# A helical minibinder against a crAss001_48 related protein

The target, a crAss001_48 related protein from Limosilactobacillus, or possibly one domain of it: MADTLNELNEKLRSGNYHLIKEDYALHDDVEEYVFHLQREDLGSRLLKLQAEKMRLQNEANRLHAFLITSECNMLSQEEQYLLGHQWNVMNDYLNTLKKRIKLIKEKLQ

The starting binder, a 79-residue miniprotein: MERPSISLLDALEDFAANAVRNLDDDNVDPYGEHASFLIARLKASGEDPEKVEKLEREFRRVMREAERNRERARRRARR

A model of the two together, with the target as the first chain:
């Protein structure tokens, strides 16, 4: 019993598990707690975020290459604005992914 | 309906705000290239030259800081 609680605590502190649901019940003078842990491999999550960032960066690079062409300059000003804004939004997303990746790397230290 | 049309000056303002948020040592070149392209087109148009000049100065200041940060990062990586 004490070993089970220590194991639960170690799993929660490791960063490889997180609590997704906690149930409580009282049966007469017995209290029941049920903890549902989902395994979260920080290394695997890091790799997934890095791959997502790389894919988004490639798409952003292709849009940027078009934004600086004469073909883009021939479009209406509204269309040019929207494409430029799309690139800006992609960069906001990339920066967010960069920060999330940094946070996971810090947890893995 | 006669509403103000979206302009390249609006694009430069949107871009400048984005650069303040997102420019860092790993994306300096794309931001510099895009800014140069937009500024050159706006200067050629002659539209609101005072505002274009203000935005150019702000962007150049942000770019210089990002370039300095990139050089510092390269020095740390070497030793």
């Amino acid at each position: 019993m004490a070993d089970t609680l220590n194991e639960l605590n170690e799993k929660l502190r490791s960063g490889n598990y997180h609590l997704i649901k906690e149930d409580y019940a009282l049966h007469d003078d017995v209290e029941e707690y049920v903890f549902h842990l989902q395994r979260e491999d920080l290394g695997s999550r890091l790799l997934k975020l890095q791959a997502e960032k790389m894919r988004l960066q490639n798409e952003a690079n292709r849009l940027h290459a078009f934004l600086i062409t004469s073909e883009c300059n021939m479009l209406s000003q509204e269309e040019q604005y929207l494409l430029g804004h799309q690139w800006n939004v992609m960069n906001d997303y990339l920066n967010t992914l960069k920060k999330r990746i940094k946070l996971i790397k810090e947890k893995l230290q | 309906m006669e509403r103000p049309s979206i302009s390249l000056l609006d694009a430069l303002e949107d871009f400048a705000a984005n650069a303040v948020r997102n420019l860092d040592d790993d994306n300096v070149d794309p931001y510099g290239e895009h800014a140069s392209f937009l500024i050159a087109r706006l200067k050629a148009s002659g539209e609101d030259p005072e505002k274009v000049e203000k935005l150019e100065r702000e962007f150049r200041r942000v770019m210089r800081e990002a370039e300095r940060n990139r050089e510092r990062a390269r020095r740390r990586a070497r030793r």

The site was a mostly helical surface running from H64 to K98 of the target. The binder's N-terminal loop and helix 1 followed target Q77, Y81, N88 and D92, and the next loop reached target K98. Binder helix 2 came back across target W87, H64, L67 and I68 toward N73 and Q80.

The structures and binding effects described here are all model predictions, and experiments might show something different. Each variant was made from the best design up to that point, called the parent.

## The polar contacts of helices 1 and 2

The swap of R to W at position 41, in helix 2, was predicted to bind far more weakly than the starting design. The arginine had hydrogen-bonded to target N73 and Q80 while resting against N73. With tryptophan, the binder could not be placed reliably on the target. A rigid, bulky ring probably suited this polar spot much less than a flexible chain tipped with hydrogen-bond donors.

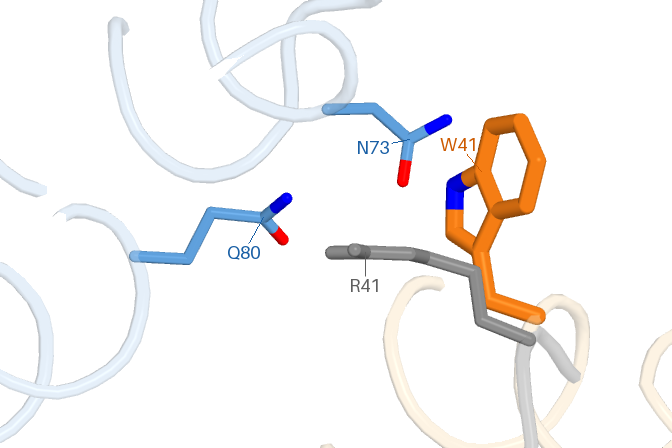
R to W at position 41 beside target N73 and Q80, with the old side chain gray, the new one orange and target residues blue. Dashes in these pictures mark polar contacts in a single prediction; the text counts only contacts that most of the models share.

With N to S at position 18, in helix 1, the design was predicted to bind more tightly, and it became the parent. The asparagine had hydrogen-bonded to target D92 and the backbone of N88. Serine still lay against target N88 but bonded to its side chain, letting go of D92. Elsewhere, binder F15 gained contact with target G84, and the contacts around target H64 rearranged. The smaller residue may have let the helices sit closer.

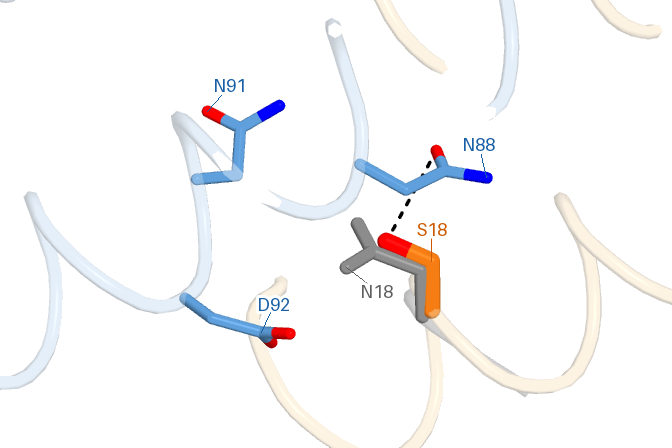
N to S at position 18, with target N88, N91 and D92.

Changing S to F at position 18 gave a variant predicted to bind far more weakly. Phenylalanine could not supply the serine's hydrogen bond to target N88, and no trustworthy complex emerged. There was probably too little room between the helices for a ring.

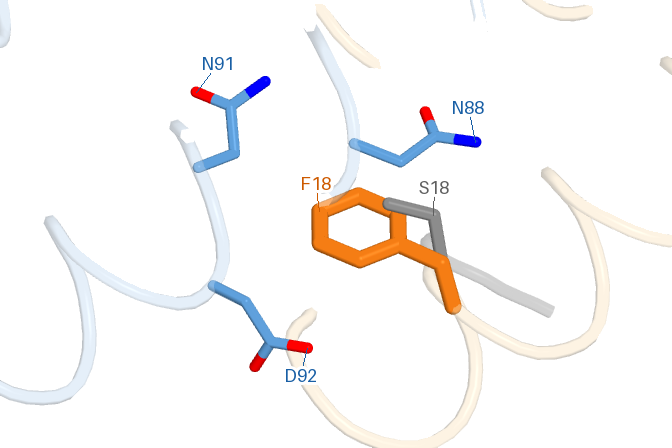
S to F at position 18, with target N88, N91 and D92.

A turn earlier in helix 1, D to E at position 14 was predicted to weaken binding. The aspartate had leaned on target Y81 and hydrogen-bonded to H85 and N88. Glutamate touched and bonded to target Y81 and H85 but left N88, while binder D10 lost target Y81 and binder F37 lost target N73. Since the charge was unchanged, the extra length was the likely problem.

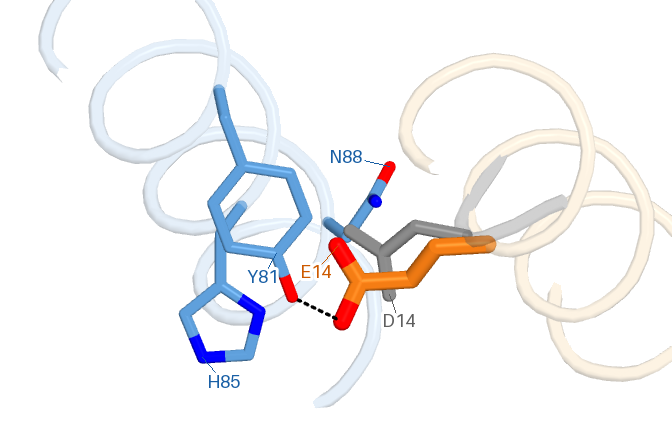
D to E at position 14, with target Y81, H85 and N88.

## Around target W87 and Y81

The variant with H to Y at position 34, in helix 2, was predicted to bind more tightly and was carried forward. In the parent, the histidine had touched only target L67. Tyrosine spread across target L67, I68, G84 and W87. A glycine leaves a hollow on a helix surface, and the larger ring plausibly filled the one at G84 while covering its nonpolar neighbours.

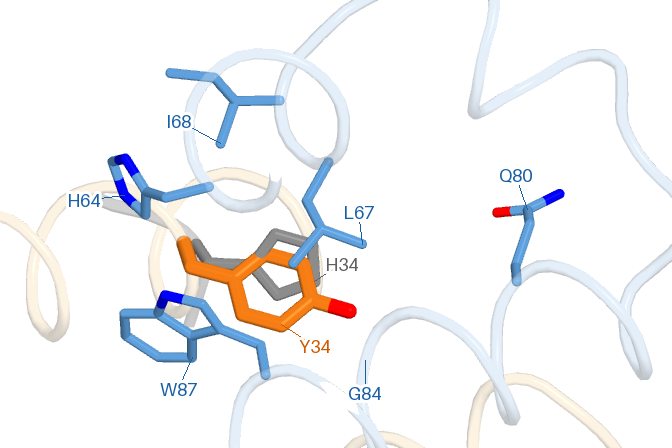
H to Y at position 34, among target H64, L67, I68, Q80, G84 and W87.

The next variant combined I to Y at position 6, in the N-terminal loop, with L to H at position 8 and F to N at position 15, in helix 1. It was predicted to bind about as tightly as the parent, which stayed. Tyrosine covered target E78 and Y81 as isoleucine had. Histidine only grazed target N73, Q77 and Q80, where leucine had made a backbone hydrogen bond to Q77, and asparagine kept little of the phenylalanine's contact with target W87. The contacts did not explain why these losses were tolerated.

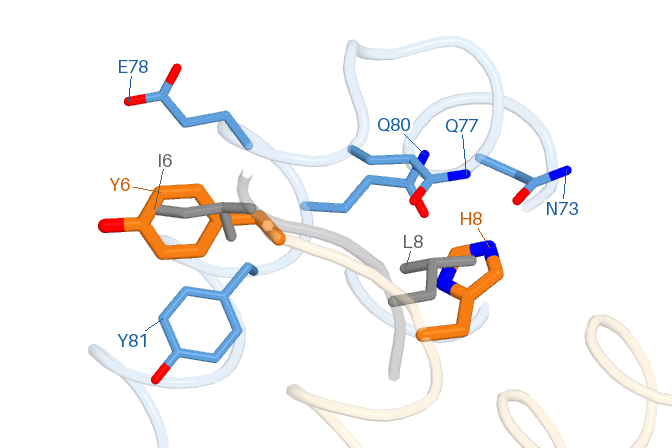
I to Y at position 6 and L to H at position 8, with target N73, Q77, E78, Q80 and Y81.

After A to E at position 11, in helix 1, the design was predicted to bind more weakly. Alanine had sat against target Y81, and glutamate reached Q80 as well. However, binder L8 lost its backbone hydrogen bond to target Q77 and its packing against Q77 and Q80. The longer side chain may have nudged the start of the helix away.

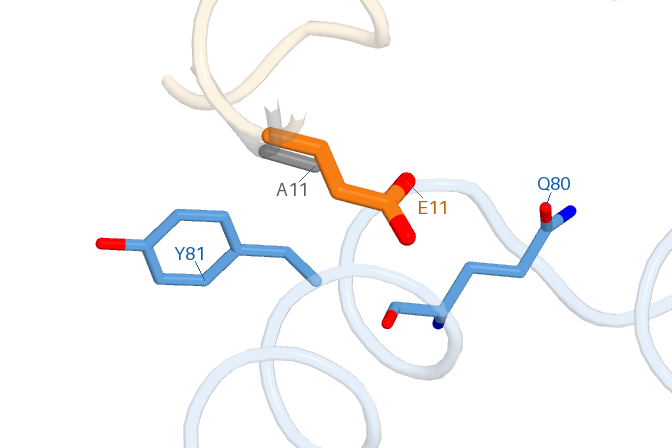
A to E at position 11, with target Q80 and Y81.

## Helix 2 and the loops

Swapping R to F at position 41 was predicted to weaken binding greatly, and left the binder's placement uncertain. Like tryptophan, phenylalanine put an aromatic ring where arginine had hydrogen-bonded to target N73 and Q80. Both the lost bonds and the stiff shape could have contributed.

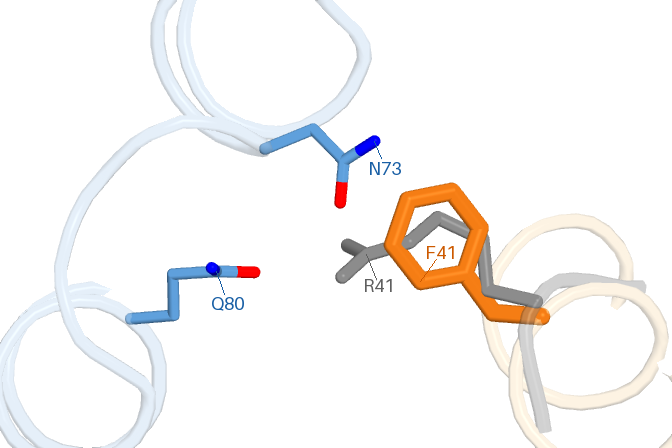
R to F at position 41, laid onto the parent's pose beside target N73 and Q80.

A variant carrying I to V at position 6 and, in helix 2, Y to K at position 31 and E to L at position 33 was predicted to bind far more weakly. Valine preserved the contacts with target E78 and Y81. Lysine still touched target W87 but lost the tyrosine's packing and hydrogen bond with N91, and leucine met target I68 instead of H64. The salt bridge from binder D24 to target K98 also disappeared. Losing Y31 was a plausible cause, though no variant tested it alone.

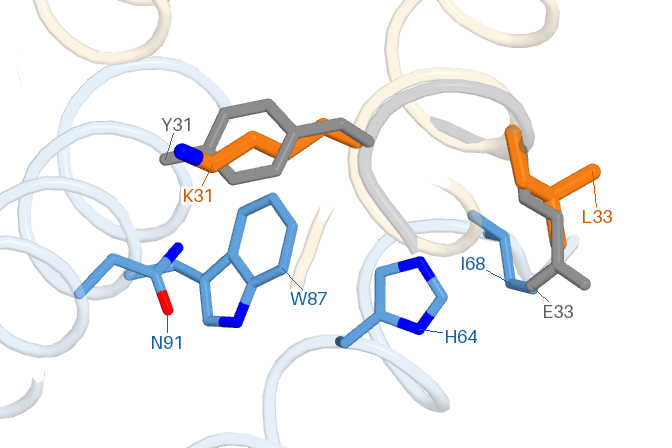
Y to K at position 31 and E to L at position 33, with target H64, I68, W87 and N91.

Together, S to Y at position 18, D to Y at position 26 in the loop after helix 1, and R to L at position 41 were predicted to make binding far weaker. The old residues had supplied, respectively, a hydrogen bond to target N88, a salt bridge to K98, and hydrogen bonds to N73 and Q80. The new complex was too uncertain to interpret. The ring at position 18 was suspect, given the earlier phenylalanine, but the effects could not be separated.

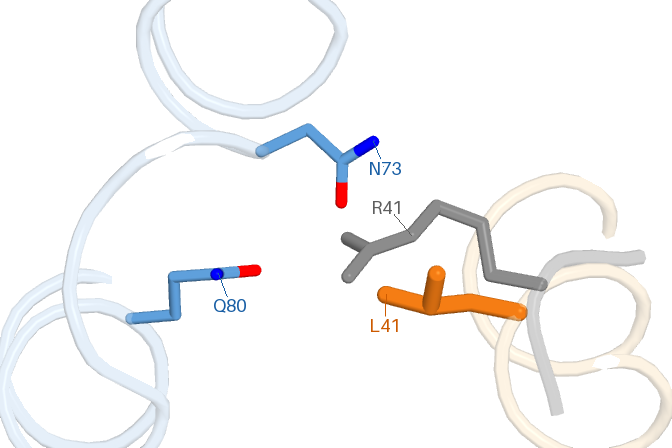
R to L at position 41, laid onto the parent's pose beside target N73 and Q80.

With L to I at position 8, F to N at position 15 and D to S at position 26, the binder was predicted to bind far more weakly. Isoleucine lost the leucine's hold on target Q77 and Q80, and asparagine only brushed target W87 and N88. Serine gave up the salt bridge to target K98 for a faint contact with N95. An earlier variant had tolerated the same asparagine and a loosened position 8, so the lost charge may have mattered, as may the branched isoleucine's poorer fit in a helix.

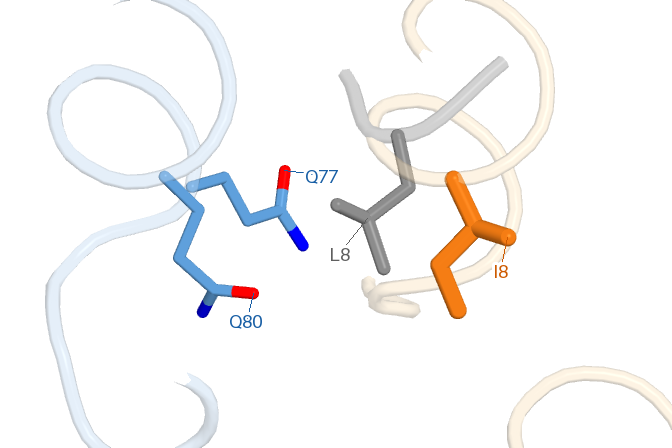
L to I at position 8, with target Q77 and Q80.

## The edge near target H64 and I68, and the binder's free surfaces

The swap of A to S at position 40, in helix 2, left predicted binding about the same and was not kept. Neither residue made lasting contact with the target, so the added hydroxyl had no evident partner there.

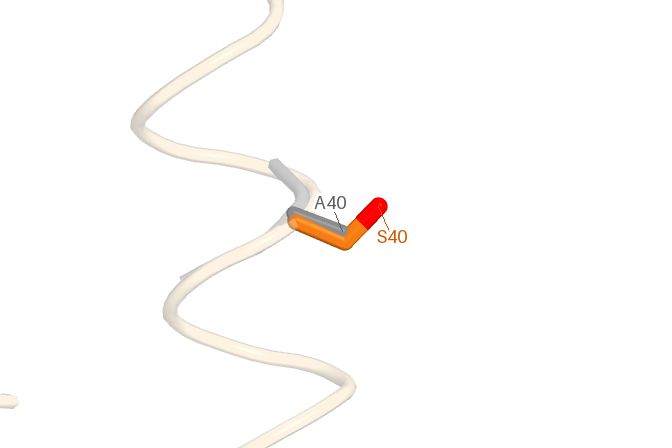
A to S at position 40, with no target residue near enough to draw.

The variant with E to Y at position 33 was predicted to bind more weakly. Glutamate had lain against target H64, which tyrosine scarcely reached. A flexible acid was probably a better partner for that histidine than a large ring.

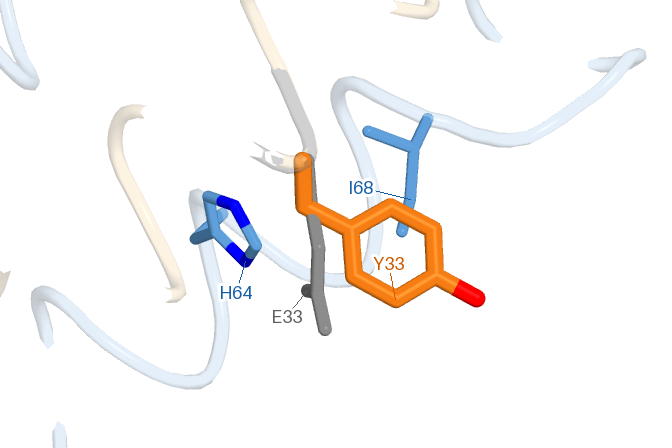
E to Y at position 33, with target H64 and I68.

Combining F to L at position 15 with two helix 2 swaps, P to A at position 30 and F to M at position 37, gave a design predicted to bind more tightly. It became the parent. Each new residue kept its predecessor's target partners: leucine on W87, methionine on I68, and alanine on H64 and W87, with a backbone hydrogen bond to H64.

The differences appeared elsewhere. The backbone of binder R21 gained a hydrogen bond to target N95, and binder R41 gained one to the backbone of target L67. Binder D14 traded its bonds to target H85 and N88 for one to Y81, which binder A11 no longer touched. Less bulky or less rigid residues may have let the helices settle differently, but no single swap could be credited.

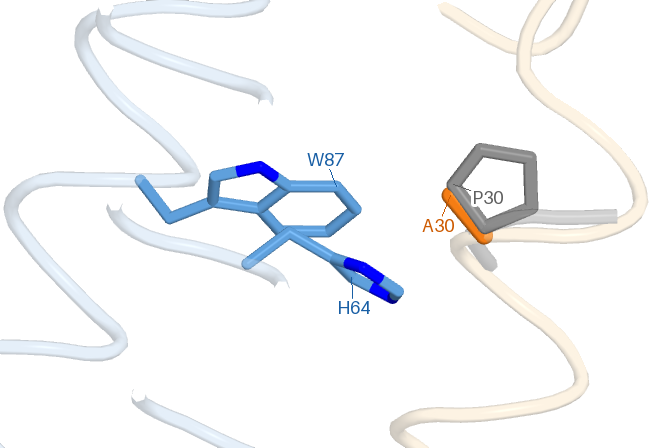
P to A at position 30, with target H64 and W87.

In helix 3, E to Q at position 65 made no appreciable difference to predicted binding, and the parent stayed. With or without its charge, this residue had no stable contact with the target.

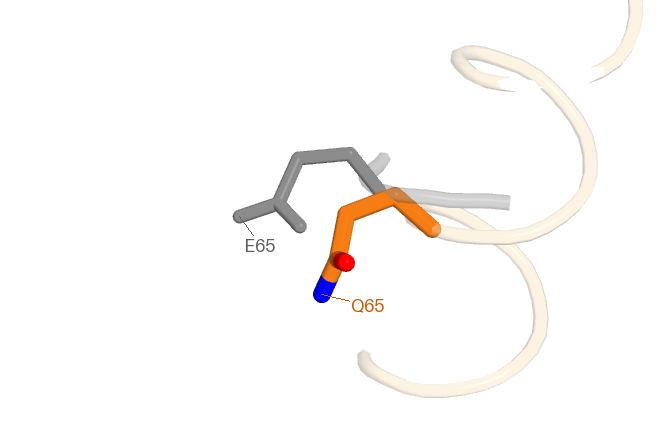
E to Q at position 65, with no target residue near enough to draw.

With M to N at position 37, the design was predicted to bind about as tightly as before, so methionine was retained. Asparagine kept the contact with target I68 and added a hydrogen bond to its backbone, while binder A11 regained target Y81. The cost of taking an amide out of water may have offset those gains.

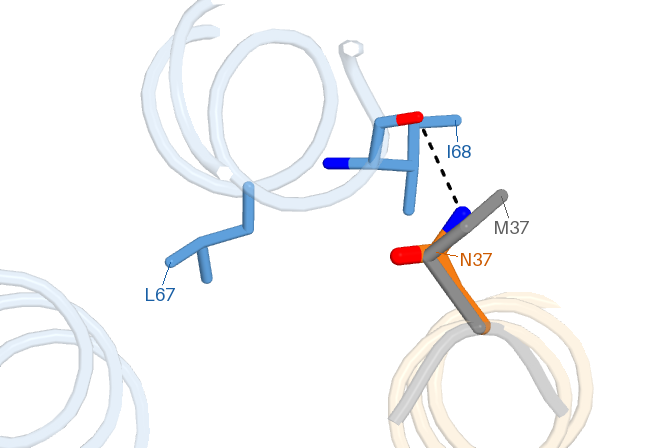
M to N at position 37, with target L67 and I68.

Predicted binding was essentially unchanged by S to T at position 45, further along helix 2, and the swap was not adopted. Neither side chain engaged the target steadily, so the extra methyl group presumably had nothing there to cover.

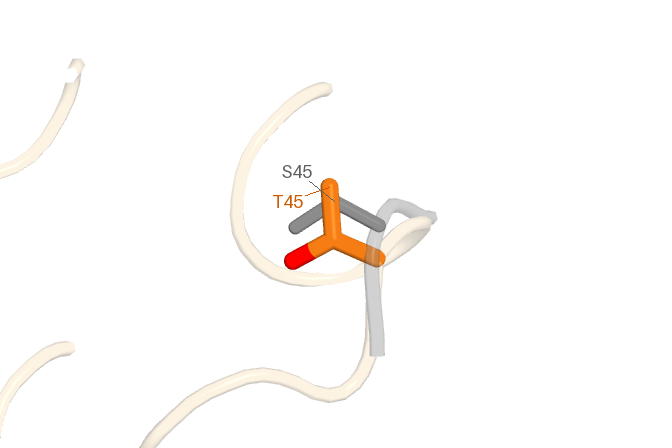
S to T at position 45, with no target residue near enough to draw.

## Across target N73, Q80 and N88

On its own, R to L at position 41 gave a variant predicted to bind more weakly. In this parent, arginine hydrogen-bonded to target Q80 and the backbones of L67 and T69. Leucine kept only the packing against target N73, and binder E33 lost contact with target I68. This suggested that the arginine's polar tip mattered. The penalty was milder than with the aromatic swaps, although those had different parents.

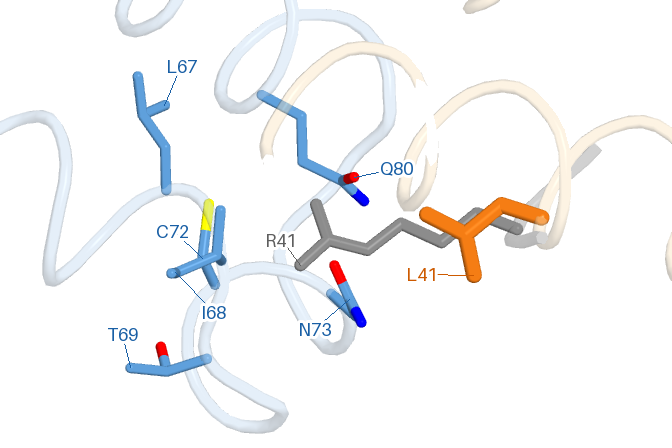
R to L at position 41, among target L67, I68, T69, C72, N73 and Q80.

A variant with D to Q at position 14, S to Q at position 18 and Y to H at position 34 was predicted to bind far more weakly. Binder Q14 kept target Y81 and added H85, but binder Q18 touched target N88 without the serine's hydrogen bond. Histidine only skimmed the target L67, G84 and W87 patch that tyrosine had covered. The binder's backbone hydrogen bonds to target N95 and H64 also went. The result agreed with earlier single swaps at these positions, without showing which change cost most.

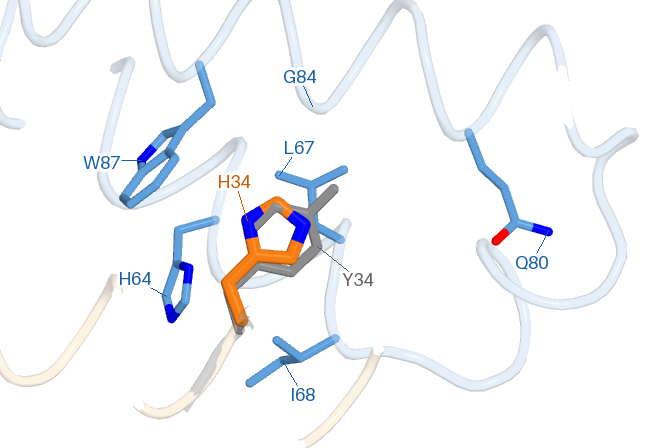
Y to H at position 34, among target H64, L67, I68, Q80, G84 and W87.

## The whole interface

The best design overall: MERPSISLLDALEDLAASAVRNLDDDNVDAYGEYASMLIARLKASGEDPEKVEKLEREFRRVMREAERNRERARRRARR

It carried F to L at position 15, N to S at position 18, P to A at position 30, H to Y at position 34 and F to M at position 37. It was predicted to bind far more tightly than the starting design, and its interface was modelled with confidence.

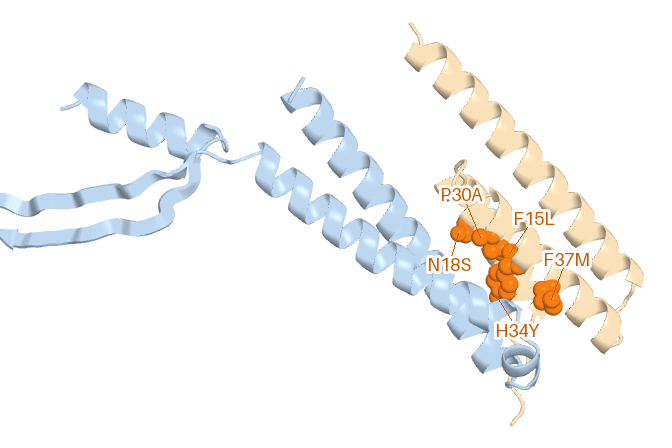
The final complex, with the target pale blue, the binder pale orange and the side chains that differ from the start as orange spheres.

The predictions favored a binder that covered the target's nonpolar patch and surrounded it with polar side chains of fitting length. The clearest preferences were tyrosine at binder position 34 over target L67, G84 and W87, a small serine at 18 against target N88, and arginine at 41 for target Q80 and the nearby backbone. Aspartate was preferred to glutamate at binder position 14, alanine to glutamate at 11, and glutamate to tyrosine at 33.

Combined swaps gave less direct support for keeping binder Y31 against target W87 and N91, and an acidic loop, D24 and D26, facing target K98. Binder L15, A30 and M37 were favored as a set, with asparagine also tolerated at 37. The predictions argued most strongly against aromatic rings at binder positions 18 and 41, and showed nothing to gain from conservative swaps off the interface at 40, 45 and 65.